Reading a nanobody interface through side-chain replacements

The target is UPF0235 protein LCC11_36_59 from Verrucomicrobiota, possibly one domain of it: MAELNVRVIPNASRDEIVGWHAGALKIKTAVAPESGKANKAICALLAKHLGLPKRAVSVLRGQTNSQKCLLVEGLSEAELRERLGG

The starting binder is a nanobody (VHH): QVQLAESGGGLVQAGGSLRLSCAASGRTSSLNYMGWFRQAPGKERDFVAGITLSVGSTYYADSVKGRFTITRDNYKNTLYLQMDSLKPEDTAVYYCKGSSIDPDTLKKTDVWGQGTLVTVSS

Modelled complex:
């Protein structure tokens, strides 16, 4: 299992993994920031991109912060970097 | 439960091309990810390219970007690696890897092929 630092940009036109900036993965989501729906959307986006079941990606820290730490189960840190380019 | 068999390796001159194949058999519907790795003499096994089997996202090591292309044929359960503009540094045994993840336990299972030798002469 691996930890992943992300920066979430809500209310975007679409869900998108943008790229790395300052050690965090920038992710856009079309979902509004007021609820846990944005957290679910970014976790689902990442799981799909990484080839993992939805439940393999969850928020570890920063549930209400645009800068979050996600937990990724089922991949080593090396495998995560292979699939995310970091 | 899954078996992988690589083919297509051989000797080629620098600047040439090869296409590797990896035939998957057995319970192939359980696979989430397939990839190519290589091991040069005296070195660790290194990542080359990978593909997710759900959405087809592809990933490449920096050393092969723009020269190698990974593709998959769902009908044949076969993974390909098109290798163009080959360099002597690409000389290695190339291995196919398949990975599955149990959706309930999240346990990952990896399976490897036996490897196929690619030699690029200068």
């Amino acid at each position: 299992m691996a930890e992943l630092n992300v920066r979430v940009i809500p209310n975007a036109s679409r869900d998108e993994i943008v790229g790395w900036h300052a050690g965090a993965l920038k992710i856009k989501t079309a979902v509004a920031p007021e609820s846990g729906k944005a957290n679910k959307a970014i976790c689902a986006l990442l799981a799909k991109h990484l080839g993992l079941p939805k439940r393999a990606v969850s928020v570890l820290r920063g549930q209400t912060n645009s800068q979050k730490c996600l937990l990724v189960e089922g991949l080593s840190e090396a495998e995560l970097r292979e699939r995310l380019g970091g | 439960q899954v078996q992988l068999a690589e083919s297509g390796g051989g000797l080629v001159q620098a600047g040439g091309s090869l296409r590797l194949s990896c035939a998957a058999s057995g319970r192939t519907s359980s696979l989430n990810y397939m990839g190519w790795f290589r091991q040069a003499p005296g070195k660790e096994r290194d990542f080359v390219a990978g593909i997710t089997l759900s959405v087809g996202s592809t990933y490449y090591a920096d050393s092969v970007k723009g020269r190698f292309t990974i593709t998959r044929d769902n009908y044949k359960n076969t993974l390909y690696l098109q290798m163009d503009s080959l360099k002597p540094e690409d000389t290695a045994v190339y291995y196919c890897k398949g990975s599955s993840i149990d959706p309930d336990t999240l346990k990952k299972t990896d399976v490897w092929g036996q490897g196929t030798l690619v030699t690029v002469s200068s």

The site on the target combines helical residues (K48 to L50, R55, A56, E79 and R81 to L84) with loop residues (G51 to P53, E73 to L75 and G85). Numbering runs sequentially along each chain and follows no antibody scheme. All structures and binding effects here are computed estimates, untested by experiment. Each trial modifies the reference, meaning the best design up to that point.

1. Would you expect L to E at binder position 106 to help engage the target? No, it is predicted to hinder engagement severely. In CDR3, L106 rests against target P53, R55, A56 and E73, whereas the variant cannot be placed reliably. A carboxylate probably suits neither the nonpolar P53 and A56 nor the acidic E73. L106 stays.

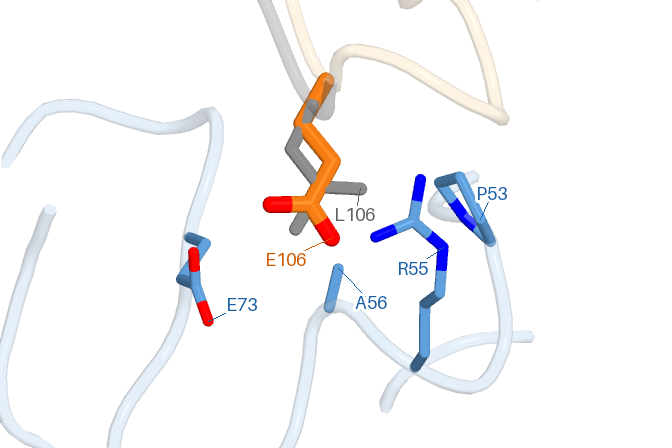
L to E at position 106, with the old side chain gray, the new one orange, and target P53, R55, A56 and E73 blue. Here and below, any dashes link polar atoms that lie close in one sampled model; the text goes by what most predictions agree on, which may be fewer bonds.

2. Does L to F at binder position 106 hurt or help? Neither, in the prediction. The ring meets the same four target residues, although binder D104 loses its backbone hydrogen bond to target R55. The patch seems to accept a larger hydrophobic group without rewarding it, and the reference stands.

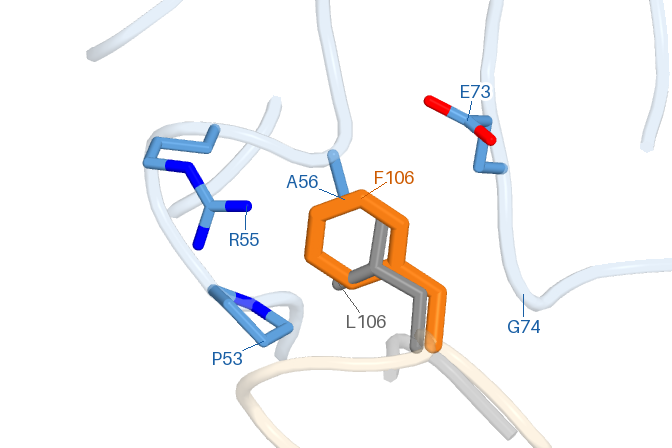
L to F at position 106, beside target P53, R55, A56 and E73.

3. Relative to the reference, is the variant with L to I at binder position 106 tighter or looser? Neither; predicted affinity is about the same. Isoleucine gives up target P53 but holds the other three neighbors, while binder F37 gains contact with target E82 and binder K108 with target L75. Nonpolar character may matter more here than exact shape. Leucine is retained.

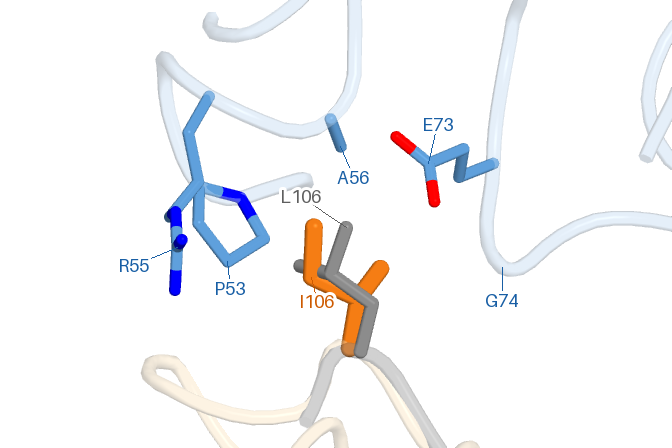
L to I at position 106, with target P53, R55, A56 and E73.

4. Suppose the binder had S to A at position 57 and K to N at position 108. Would it bind more poorly? No, it is predicted to bind better. In CDR2, residue 57 only grazes target H49 either way. In CDR3, N108 trades the lysine's salt bridge with target E79 for light contacts with G74, L75, E79 and R83. Binder N32 gains hydrogen bonds to target R83 and the G51 backbone, which may outweigh losses that include binder Y59's bond to the target H49 backbone. Neither replacement can be credited alone, and both enter the reference.

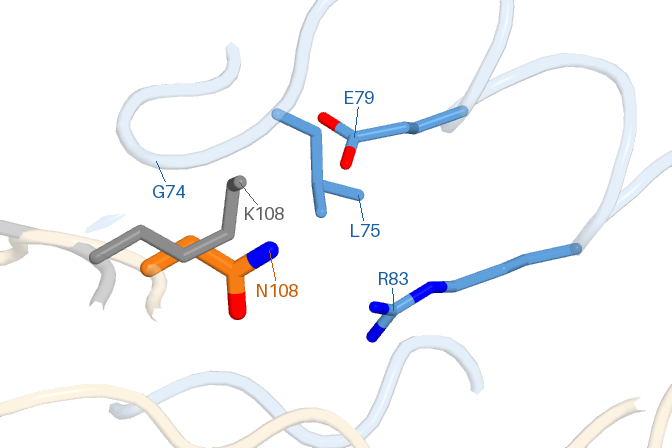
K to N at position 108, near target G74, L75, E79 and R83.

5. Is binding better after I to N at binder position 101? No, it is predicted to be worse. This CDR3 residue still meets target P53 and adds L52, but a polar amide is probably a poor partner for those nonpolar side chains. Binder N32 also loses both hydrogen bonds. I101 stays.

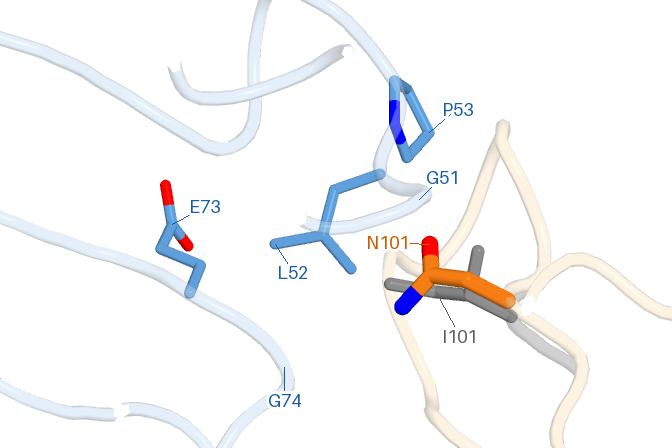
I to N at position 101, next to target L52 and P53.

6. How do N to D at position 32 and L to Y at position 106 affect the binder's recognition of the target? Predicted recognition suffers greatly, and no dependable complex emerges. In CDR1, aspartate lacks the amide with which N32 can donate a hydrogen bond to the target G51 backbone. Tyrosine brings a hydroxyl to the patch that tolerated phenylalanine. Either could be responsible, and neither is kept.

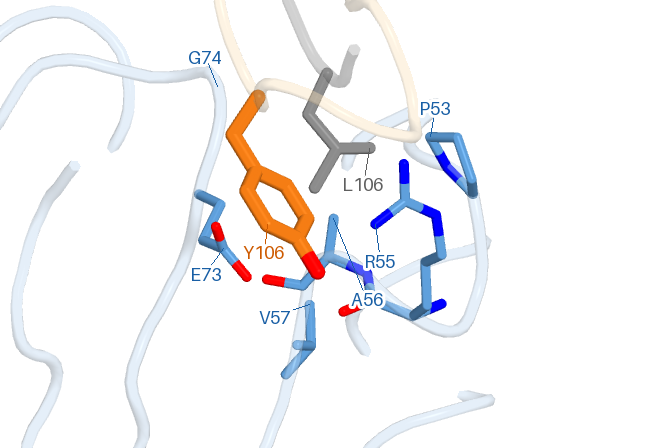
L to Y at position 106, overlaid on the earlier design's pose, with target P53, R55, A56 and E73.

7. Should D to E at binder position 110 help engagement? No, modeled engagement seems unaffected. Both acids leave a negative charge in CDR3 near target E79. Elsewhere, gains and losses may cancel: binder S99 finds a hydrogen bond to target R83, while binder K97 loses its salt bridge to E79. The reference keeps D110.

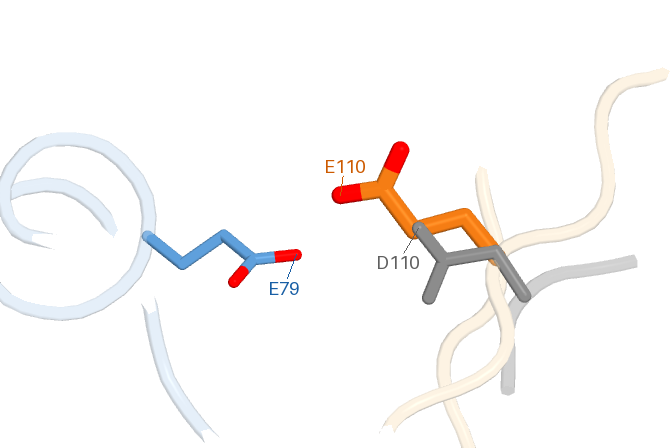
D to E at position 110, near target E79.

8. Does K to R at binder position 97 help or hurt? It hurts predicted binding. Both side chains, at the base of CDR3, form salt bridges with target E79 and E82, and the only contact lost is between binder T52 and target L50. The contacts do not readily explain the decline. K97 remains.

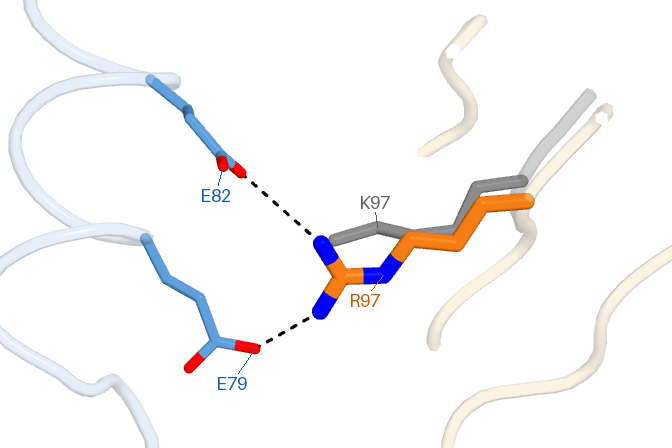
K to R at position 97, with target E79 and E82.

9. With V to G at position 55 and D to L at position 110, is the binder tighter or looser? Much looser, the prediction says. Binder V55 in CDR2 leaned on target K48, but glycine makes no lasting contact, and binder L110 only skims target E79. The nanobody repositions, and its N32 loses target G51 and R83. Removing a repulsion evidently does not guarantee a gain, though the blame cannot be divided. Both replacements are dropped.

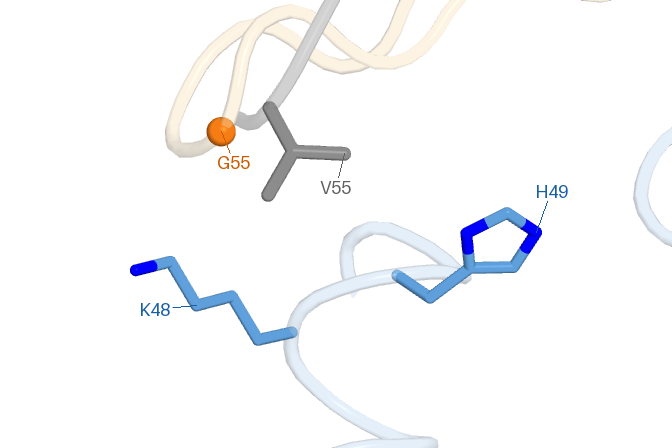
V to G at position 55, beside target K48 and H49.

10. Suppose the binder carried T to V at position 52 and N to K at position 108. Would it be poorer? Yes, poorer by prediction. Without a hydroxyl, this CDR2 residue loses its hydrogen bond to the target H49 backbone and touches only target L50. Binder K108 restores the salt bridge to target E79, but binder N32 loses its bond to target R83. The bridge is not enough to carry the pair, and the reference is unchanged.

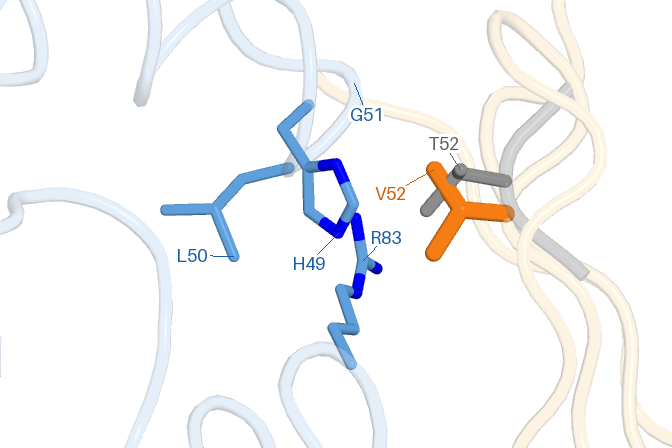
T to V at position 52, with target H49, L50, G51 and R83.

11. Is binding better after Y to V at binder position 59? Better, yes, as modeled. This CDR2 tyrosine hydrogen-bonded to target H49 and also touched R83, L84 and G85; valine keeps only R83. Binder N32 loses its hydrogen bonds and K97 its bridge to target E79, while binder Y33 gains a hydrogen bond to target E82. That bond may help, but the contacts leave the gain largely unexplained. V59 joins the reference.

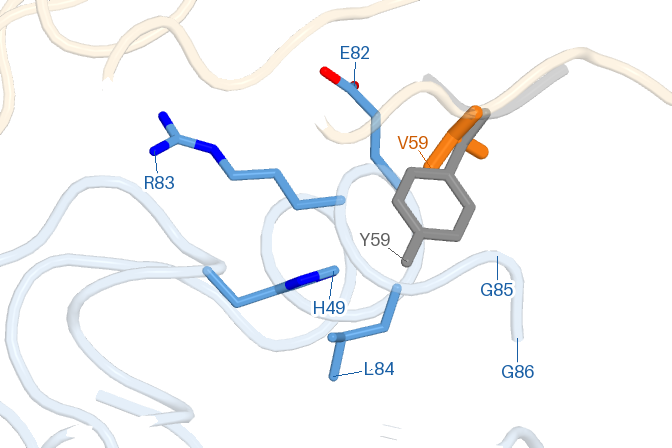
Y to V at position 59, among target H49, E82, R83, L84 and G85.

12. What happens to recognition with Y to I at binder position 33 and D to T at binder position 104? It deteriorates sharply in the prediction, leaving no credible arrangement. Binder Y33 in CDR1 lay against target E82 and R83 and hydrogen-bonded to E82, a bond isoleucine's side chain cannot make. Binder D104 in CDR3 bonded to target R55 through its backbone, which threonine could in principle still do. That casts suspicion on position 33 without proof. Neither replacement survives.

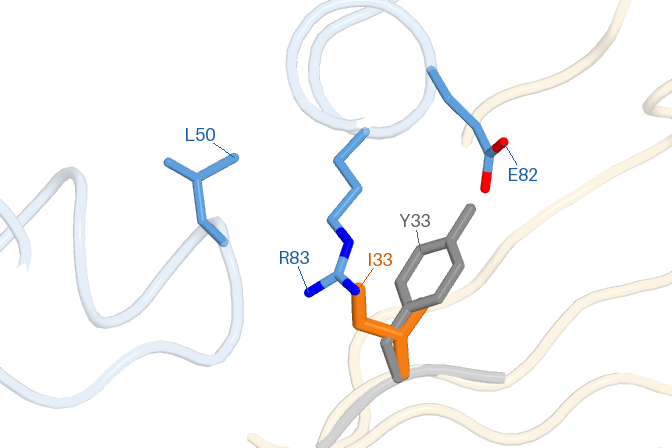
Y to I at position 33, overlaid on the earlier design's pose, with target L50, E82 and R83.

13. Would you expect P to D at binder position 103 to aid engagement? No, predicted engagement is essentially unchanged. This CDR3 residue keeps its backbone hydrogen bond to target R55, which plausibly explains why such different side chains serve equally well. P103 stays.

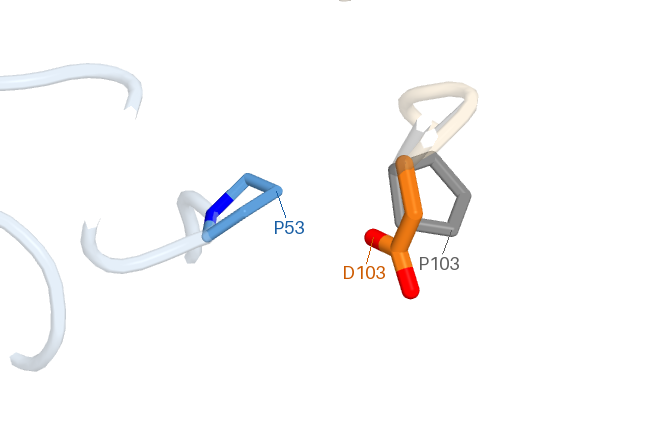
P to D at position 103, near target P53.

14. Does Y to L at binder position 33 hurt or help? It hurts predicted binding badly, and again no reliable complex forms. This time position 33 changes alone. Hydrophobic bulk apparently cannot stand in for tyrosine's ring and hydroxyl beside the charged target residues E82 and R83. Y33 is retained.

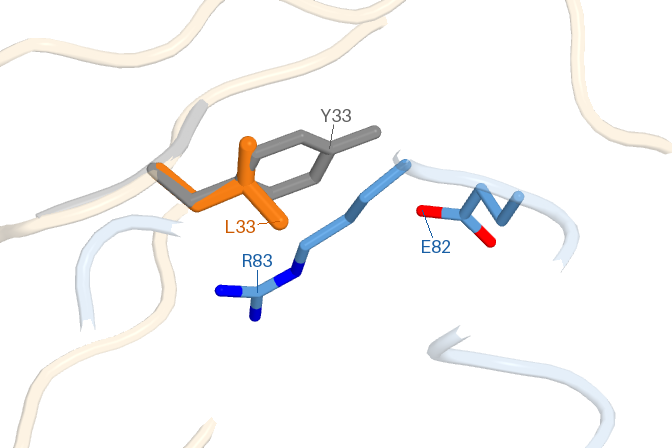
Y to L at position 33, overlaid on the earlier design's pose, with target E82 and R83.

15. Do I to E at position 101 and L to Y at position 106 make the binder tighter or looser? Far looser, as computed. Binder E101 leaves target L52 and P53 for a salt bridge with R55, and binder Y106 merely brushes target R55 and G74. The nanobody shifts, and its P103 and D104 lose their backbone bonds to R55. One ion pair seems poor compensation for the nonpolar contacts, though neither replacement is isolated. The reference stands.

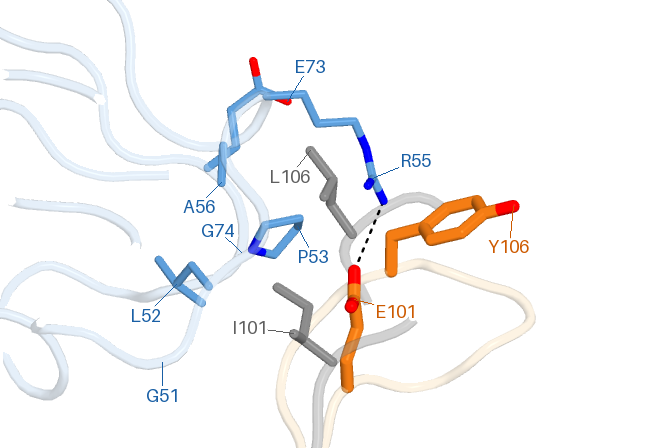
I to E at position 101 and L to Y at position 106, with target L52, P53, R55, A56 and G74.

16. Suppose the binder had T to L at position 52 and V to R at position 59. Would binding be poorer? No, it is predicted to be better. Binder L52 gives up threonine's hydrogen bond but spans target H49, L50 and R83, while binder S54 now bonds to the H49 backbone. Binder R59 lies along target E82, L84 and G85 and hydrogen-bonds to the backbone of R81 and E82. Binder N32 regains its bond to target G51. Longer reach may help at both positions, but the credit belongs to the pair, which is carried forward.

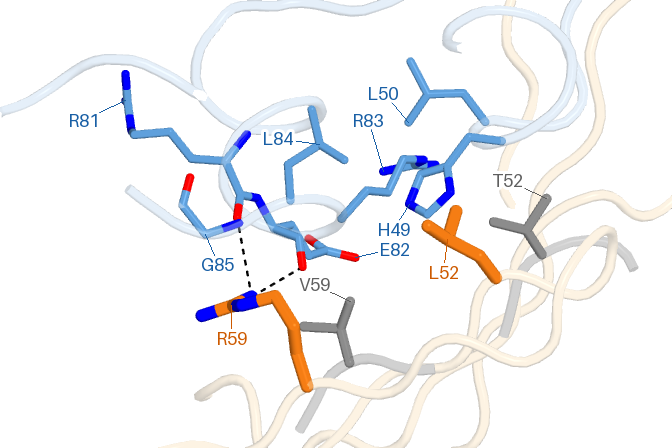
T to L at position 52 and V to R at position 59, with target H49, L50 and R81 to G85.

17. Is binding better after Y to D at binder position 33? No, predicted binding is worse. Aspartate forms a salt bridge with target R83 but replaces the hydrogen bond to target E82 with a likely repulsion, and binder F37 loses contact with E82. A polar partner for R83 may be why the decline is milder than with leucine. Y33 stays.

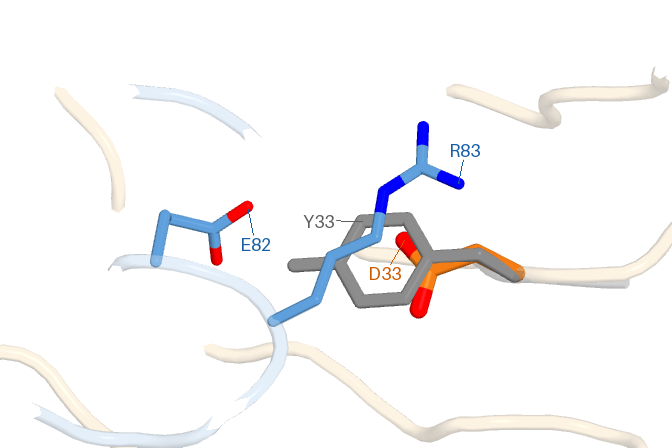
Y to D at position 33, beside target E82 and R83.

The best design comes from trial 16 and is predicted to bind far better than the start, with a confidently modeled interface. It carries T to L at position 52, S to A at 57, Y to R at 59 and K to N at 108.

Its sequence is: QVQLAESGGGLVQAGGSLRLSCAASGRTSSLNYMGWFRQAPGKERDFVAGILLSVGATRYADSVKGRFTITRDNYKNTLYLQMDSLKPEDTAVYYCKGSSIDPDTLKNTDVWGQGTLVTVSS

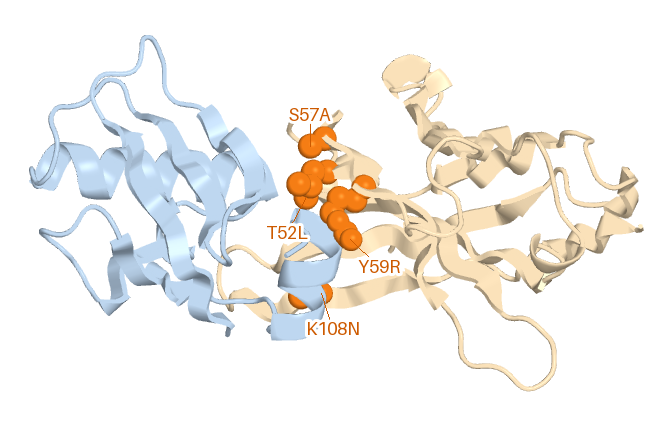
The final complex, with the target pale blue, the binder pale orange, and side chains that differ from the start as orange spheres.

The predictions favor a binder that surrounds target E82 and R83. Binder position 33 does best with tyrosine, supported at E82 by framework F37 and F47 and by a lysine at 97, where arginine fares worse. Binder L52 and R59 are favored together, covering target H49 and L50 and the stretch from R81 to G85. Binder N32 and S54 add hydrogen bonds to the target backbone, and A57 with N108 is preferred to the starting pair.

Around target L52, P53 and A56, the predictions favor nonpolar side chains: isoleucine at binder position 101, and leucine, isoleucine or phenylalanine at 106. Binder positions 103 and 104 hold target R55 through their backbone. The models argue against polar or acidic residues at 101 and 106, against aliphatic or acidic ones at 33, and against giving up a well-fitted side chain merely to gain a salt bridge.